The target was a bacterial BrnT family toxin: MVYKGRQITFEEACSTFFDDYAVTIEDIGHYDEQRLLTTGMSKDFRLLTVVWVESNDTFRLITAFEPTKDQQRRYEYAKRNS

The starting binder was a nanobody, numbered sequentially along its chain: QVQLVETGGGLVQPGGSLKLSCAASGSIFSDLIMGWYRQAPGKQRELVATMFSDGYIISEDSVKGRFTISRDNAKNTVYLQMNSLKPEDTAVYYCNAIDFDDDITDYWGQGTQVTVSS

In silico complex, binder last:
Amino acid sequence: MVYKGRQITFEEACSTFFDDYAVTIEDIGHYDEQRLLTTGMSKDFRLLTVVWVESNDTFRLITAFEPTKDQQRRYEYAKRNS
Amino acid sequence: QVQLVETGGGLVQPGGSLKLSCAASGSIFSDLIMGWYRQAPGKQRELVATMFSDGYIISEDSVKGRFTISRDNAKNTVYLQMNSLKPEDTAVYYCNAIDFDDDITDYWGQGTQVTVSS
Repeated sequence: MVYKGRQITFEEACSTFFDDYAVTIEDIGHYDEQRLLTTGMSKDFRLLTVVWVESNDTFRLITAFEPTKDQQRRYEYAKRNS
Repeated sequence: QVQLVETGGGLVQPGGSLKLSCAASGSIFSDLIMGWYRQAPGKQRELVATMFSDGYIISEDSVKGRFTISRDNAKNTVYLQMNSLKPEDTAVYYCNAIDFDDDITDYWGQGTQVTVSS
């Protein structure tokens, strides 16, 4: 996936999980599996939303993309209120 | 620029209910993050509940199940329904609006006093 002229690698997407300000919510609405959305700052200093699943103490990265406006707002809200 | 006016505060007995209202004017309401904060004497102001433009809600644990935030975009108004009120809920309640698209600007109302007492 390309975002801001650069491909989002698996490594960069995973780096968002090390952001202490990252925000995780449940991706509601229809899946056969319980998906999660994490919005966080990547190691390359860009904000990403990562879709992932936790199953049997493992996790599987599904995709990563540019945060929606509300995903960005939730991240900034949590950061300024921490 | 956003102006906020709170109403609905007052004196109520423990176990009672109040509904606070906050009318917003001066900007595009549907893009604002609307919320309620409270400040008791001698304490720091604390979050009660916030609603994002997509309807996502963050609430303080001590009010979950008792307080409900809602909004009416046609009236540019946000509400706080407060049930099962306790003396520790006594505070000045402030309406807050946040515009993240304009320098992350906070707007505050004047506050409305809620007193829970026998």

All structures and binding effects described here were computed, not measured.

## Ile28Thr and Ser53Gly

In the binder's CDR1, Ile28 had no consistent target contact, while Ser53 in CDR2 hydrogen-bonded to the target's Asp70 and Arg73. With Ile28Thr and Ser53Gly, the predicted hold on the target was stronger, and this mutant became the working design.

Thr28 made no lasting contact either, and Gly53 only grazed Asp70. The binder's Asp54 gained a backbone hydrogen bond to Asp70, while its Asp101 lost a salt bridge to the target's Lys69. Glycine may have let the loop settle against Asp70, but neither change was tested alone.

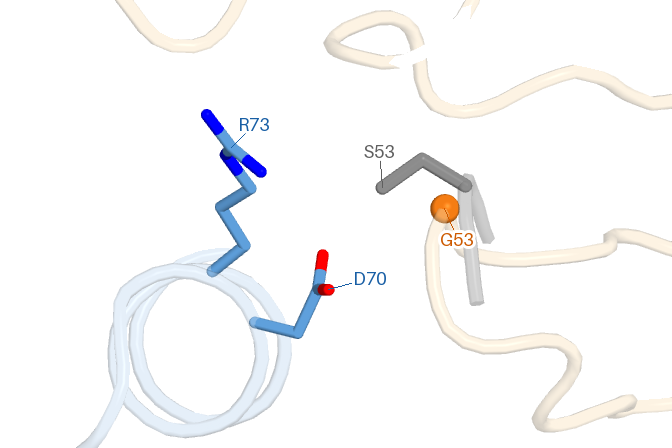
Ser53Gly beside Asp70 and Arg73, with the old side chain gray, the new one orange and target residues blue. Here and below, any dashes link polar atoms that lie close in one sampled model; only those that persist from model to model count as bonds in the text.

## Asp106Ser

Asp106 in CDR3 formed a salt bridge with the target's Arg80. Carrying Asp106Ser, the binder was predicted to interact far more weakly than the working design. No reliable bound arrangement emerged. Serine is short and uncharged, so the lost charge pairing probably mattered.

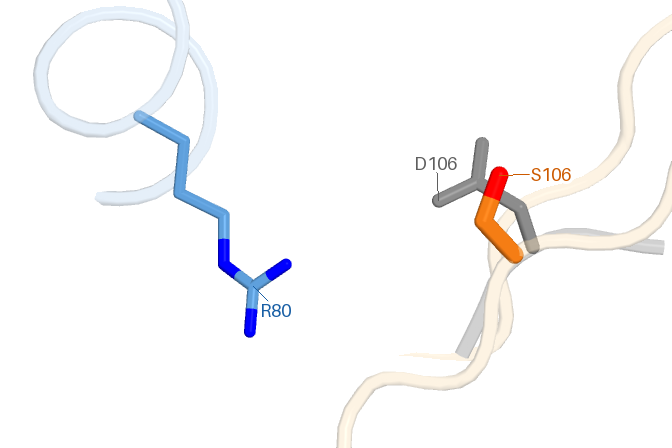
Asp106Ser with the target's Arg80.

## Phe100Gln

Phe100 in CDR3 rested against the target's Arg73 and Glu76. Phe100Gln made the predicted affinity fall sharply, and the mutant could not be placed with confidence. A flexible, polar glutamine was probably a poor substitute for a flat ring lying along those residues' hydrocarbon stems.

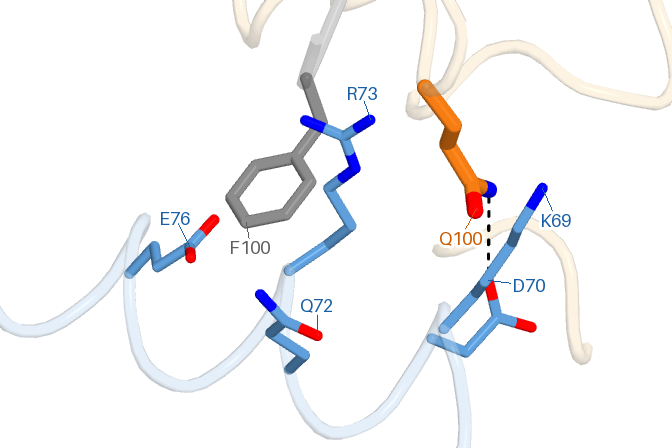
Phe100Gln with the target's Lys69, Asp70, Gln72, Arg73 and Glu76.

## Ile33Val

Ile33 in CDR1 lightly brushed the target's Arg73 and Tyr77. The Ile33Val mutant showed much better predicted binding and became the working design.

Val33 grazed only Arg73, and the binder's Gly53 gained a backbone hydrogen bond to the target's Asp70. Trimming one carbon may have allowed CDR2 to seat more closely, although the contacts only partly explained so large a gain.

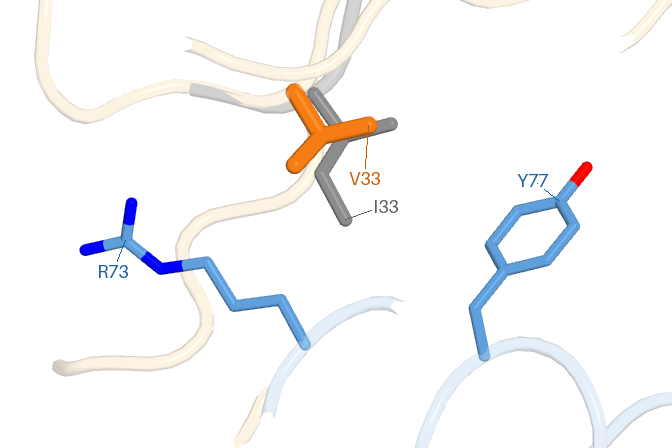
Ile33Val with the target's Arg73 and Tyr77.

## Asp54His

Asp54 in CDR2 formed a salt bridge with the target's Arg74. It also lay against the target's Asp70, despite their shared charge, and hydrogen-bonded to it through the backbone. For predicted binding, Asp54His was highly detrimental, leaving no dependable model of the complex. Losing the attraction to Arg74 apparently outweighed any relief from repulsion by Asp70.

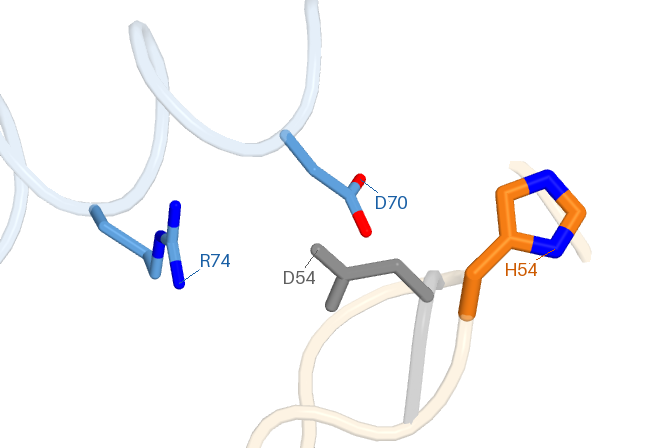
Asp54His with the target's Asp70 and Arg74.

## Tyr56Ala

Tyr56 in CDR2 lay across the target's Ile25, on a strand, and Arg74, on a helix. Under Tyr56Ala, predicted binding was worse. Ala56 scarcely reached Arg74, and the binder's Ile98 lost its packing against the target's Arg80. A methyl group was probably too small to cover the surface that the ring had spanned.

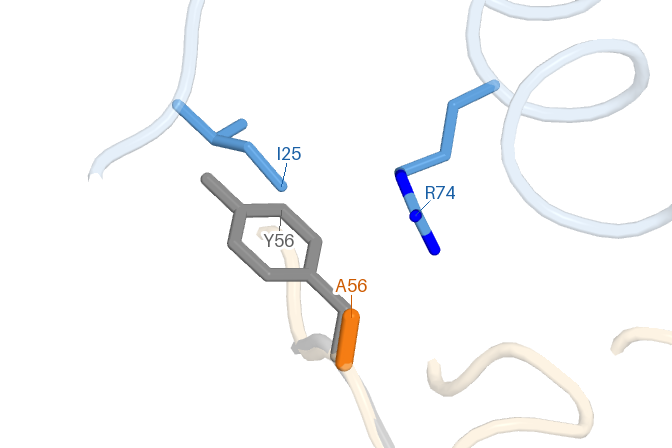
Tyr56Ala with the target's Ile25 and Arg74.

## Asp54Tyr and Tyr56Gln

The binder's Asp54 engaged the target's Asp70 and Arg74, and its Tyr56 covered Ile25 and Arg74. With Asp54Tyr and Tyr56Gln, the modelled hold on the target was far weaker, and its position became uncertain. Arg74 was probably deprived of both a charge partner and a well-placed ring, though the two effects could not be separated.

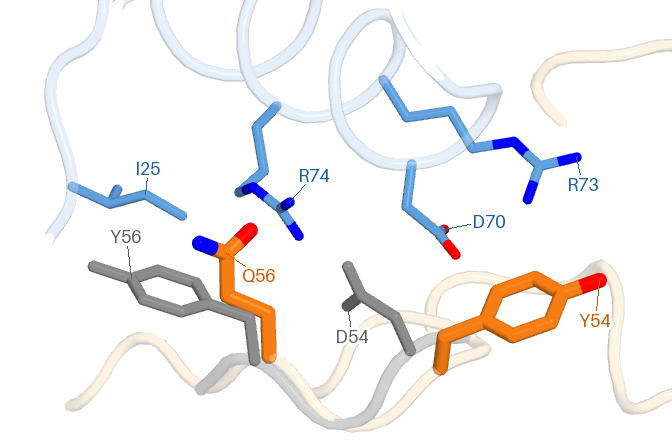
Asp54Tyr and Tyr56Gln laid onto the earlier design's pose, with the target's Ile25, Asp70, Arg73 and Arg74.

## Asp54Gly

The binder's Asp54 bonded to the target's Asp70 through its backbone and to Arg74 through its carboxylate. Carrying Asp54Gly, the binder formed a much weaker predicted interaction than the working design.

Gly54 kept the backbone hydrogen bond but lost the salt bridge and the packing against Asp70. Since glycine adds no bulk, the common problem at this position appeared to be the missing aspartate side chain rather than crowding.

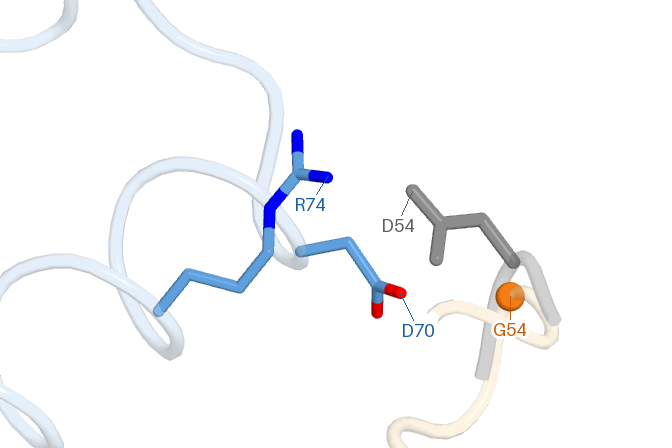
Asp54Gly with the target's Asp70 and Arg74.

## Ile104Leu

Ile104 in CDR3 made only glancing contact with the target's Arg80. With Ile104Leu, the computed affinity fell. Leu104 brushed both Glu76 and Arg80 on the target, and these faint contacts did not explain the decline.

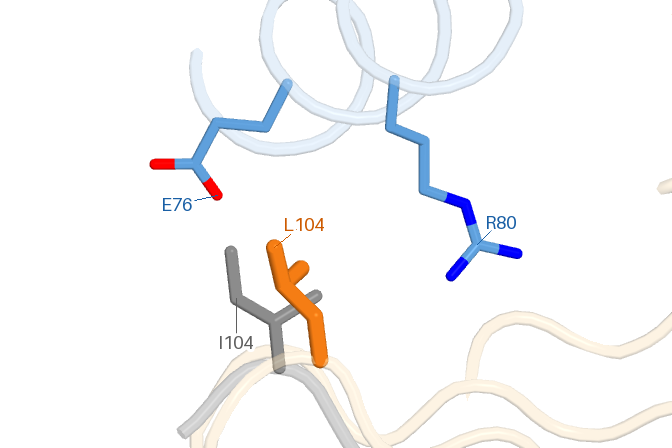
Ile104Leu with the target's Glu76 and Arg80.

## Phe100Trp and Ile104Tyr

In the working design, Phe100 nestled against the target's Arg73, Glu76 and Tyr77, while Ile104 skimmed Arg80. The mutant with Phe100Trp and Ile104Tyr showed far poorer predicted binding.

Trp100 kept the same partners, and Tyr104 leaned on Glu76 and made a backbone hydrogen bond to Arg80. However, the binder's Asp101 lost its salt bridge to Arg73. The larger side chains may have shifted CDR3, but neither could be blamed individually.

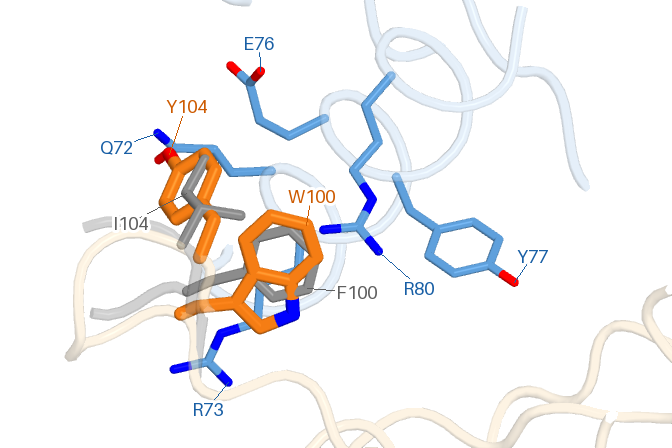
Phe100Trp and Ile104Tyr with the target's Gln72, Arg73, Glu76, Tyr77 and Arg80.

## Gly53Asp

The binder's Gly53 hydrogen-bonded to the target's Asp70 through its backbone. Gly53Asp was predicted to be strongly detrimental to binding.

Asp53 kept that bond and gained a salt bridge to the target's Arg73, but it brought another negative charge close to Asp70. The binder's Ile98 also lost its packing against the target's Arg80. Repulsion, or the loss of glycine's backbone freedom, probably cost more than the new bridge offered.

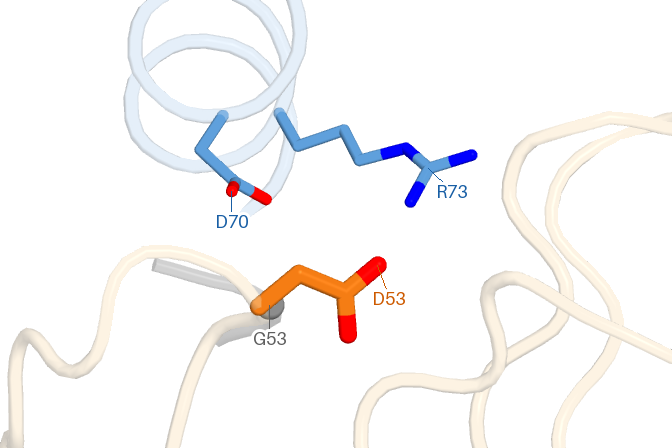
Gly53Asp with the target's Asp70 and Arg73.

## Asp31Glu

Asp31 in CDR1 was just within reach of the target's Arg73. Under Asp31Glu, predicted binding was essentially unaffected, and the change was not kept. The longer Glu31 formed a salt bridge with Arg73, which may have added little because the binder's Asp101 already paired with that arginine.

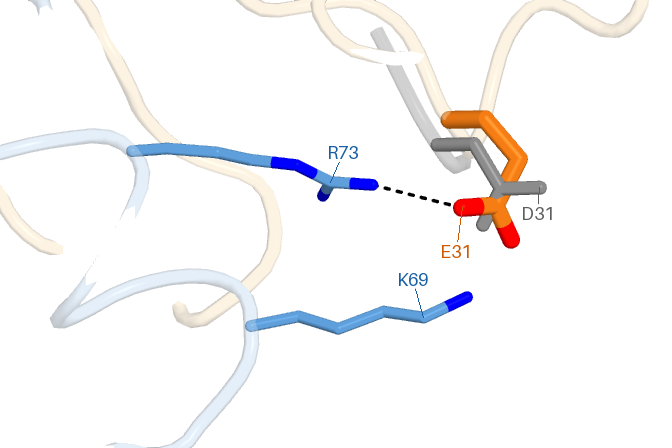
Asp31Glu with the target's Lys69 and Arg73.

## Thr50Phe and Phe100Gln

Thr50 in CDR2 sat against the target's Tyr77, which the binder's Phe100 touched along with Arg73 and Glu76. With Thr50Phe and Phe100Gln, the predicted hold on the target was much weaker, and no convincing complex was obtained. Phe100Gln alone had done similar damage in an earlier working design, so this revealed little about Phe50.

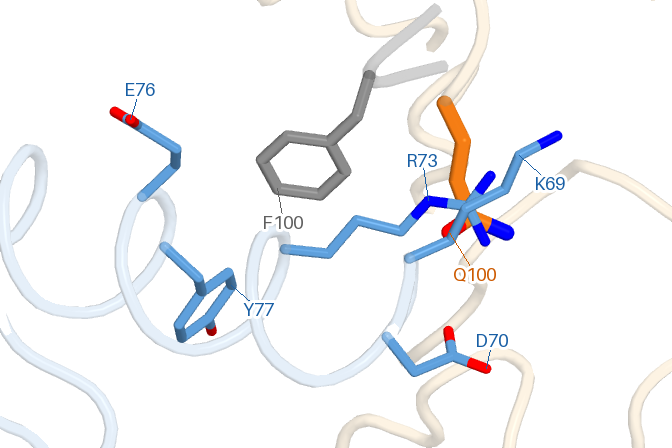
Phe100Gln laid onto the earlier design's pose, with the target's Lys69, Asp70, Arg73, Glu76 and Tyr77.

## Thr50Met and Phe100Ser

The binder's Thr50 and Phe100 both bordered the target's Tyr77, with Phe100 also covering Arg73 and Glu76. Carrying Thr50Met and Phe100Ser, the binder was expected to interact far more weakly than the working design, and its placement was unresolved. Serine probably left the ring's space empty, while methionine may have crowded Tyr77; either could have contributed.

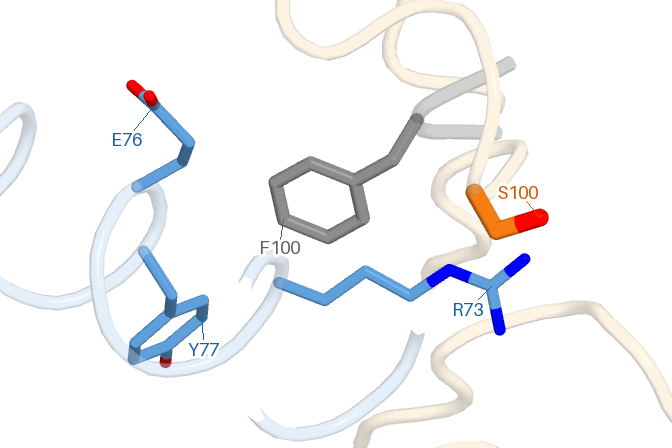
Phe100Ser laid onto the earlier design's pose, with the target's Arg73, Glu76 and Tyr77.

## Asp54Ser and Phe100Asn

The binder's Asp54 met the target's Asp70 and Arg74, and its Phe100 met Arg73, Glu76 and Tyr77. With Asp54Ser and Phe100Asn, the predicted affinity dropped steeply, and no trustworthy binding position was found. Removing a charge from CDR2 and a ring from CDR3 plausibly weakened both loops' grip.

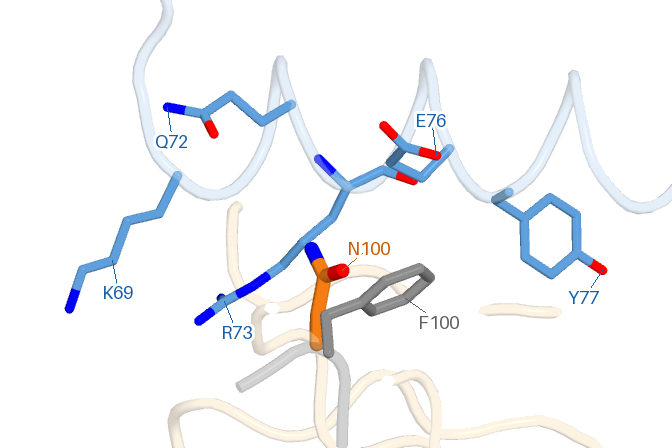
Phe100Asn laid onto the earlier design's pose, with the target's Lys69, Gln72, Arg73, Glu76 and Tyr77.

## Tyr56Phe and Ile98Ser

The binder's Tyr56 covered the target's Ile25 and Arg74, while Ile98 in CDR3 pressed against Tyr77 and Arg80. The mutant with Tyr56Phe and Ile98Ser showed much poorer predicted binding.

Phe56 preserved the ring's contacts, whereas Ser98 traded its packing for a hydrogen bond to Arg80. Elsewhere in the binder, Asp31 gained a salt bridge and Val33 gained packing, both with the target's Arg73, and Phe100 reached Arg80. Lost nonpolar cover on Tyr77 seemed the likelier cause, but neither change was isolated.

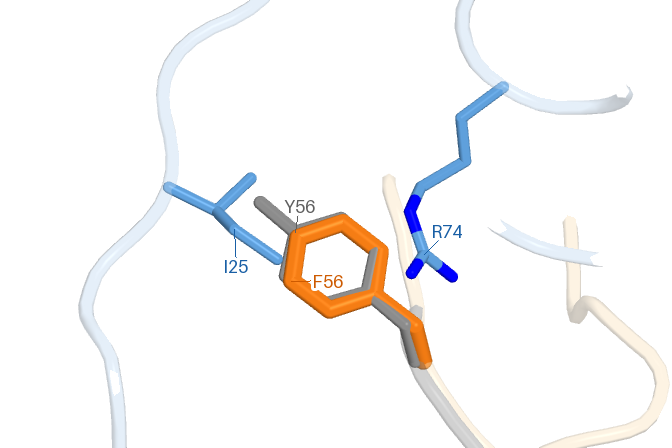
Tyr56Phe with the target's Ile25 and Arg74.

## Thr50Trp

The binder's compact Thr50 abutted the target's Tyr77. For predicted binding, Thr50Trp was severely detrimental, and the mutant had no well-defined place on the target. There was probably too little room for an indole beside Tyr77, consistent with the mutants that included phenylalanine or methionine here.

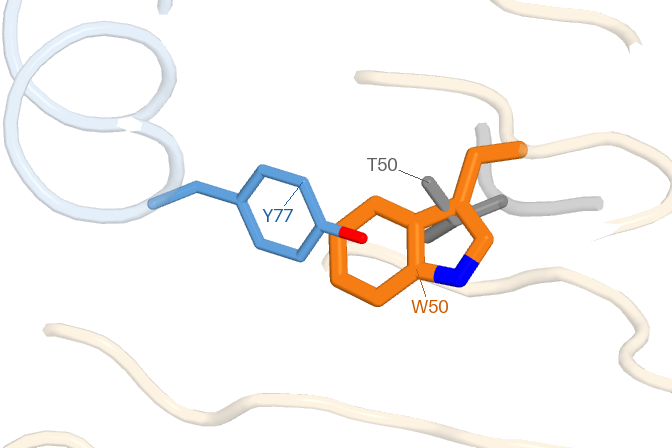
Thr50Trp with the target's Tyr77.

## What the predictions favored

The best design carried Ile28Thr, Ile33Val and Ser53Gly. It was predicted to bind far better than the starting nanobody, although confidence in its interface was only moderate.

Its sequence was: QVQLVETGGGLVQPGGSLKLSCAASGSTFSDLVMGWYRQAPGKQRELVATMFGDGYIISEDSVKGRFTISRDNAKNTVYLQMNSLKPEDTAVYYCNAIDFDDDITDYWGQGTQVTVSS

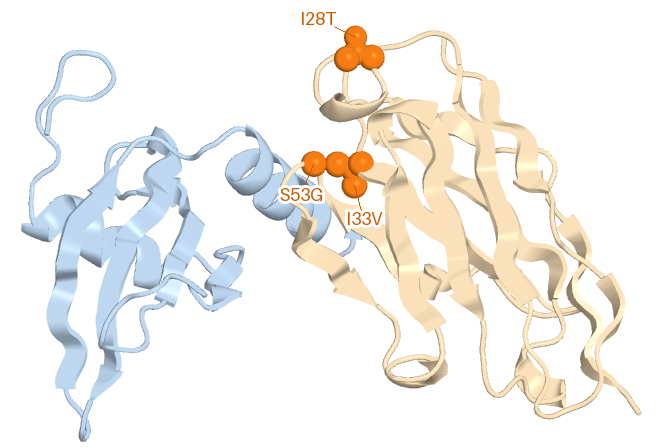
The whole final complex, with the target pale blue, the binder pale orange and side chains that differ from the start as orange spheres.

The modelled site was mainly the target's helical surface from Asp70 to Arg80, plus Ile25. The target's Tyr77 was surrounded by the binder's Thr50, Phe52, Ile58, Ile98 and Phe100, and hydrogen-bonded to framework Tyr37. Around this core, the binder's Asp54, Asp101 and Asp106 paired with the target's Arg74, Arg73 and Arg80, respectively. Tyr37, Phe52, Ile58 and Asp101 were never changed, so their importance was inferred from contacts alone.

On the binder, the predictions favored aspartate at 54 and 106, phenylalanine at 100, an aromatic ring at 56 and isoleucine at 104. They preferred compact residues at 33 and 50 and, less certainly, glycine at 53 and a nonpolar side chain at 98. They argued against bulk at 50, polar replacements at 100, removing the acids that faced Arg74 and Arg80, and adding another acid beside the target's Asp70. Extra salt bridges to Arg73 came with no predicted gain, so preserving the close fit and the existing charge pairs looked more valuable than adding contacts.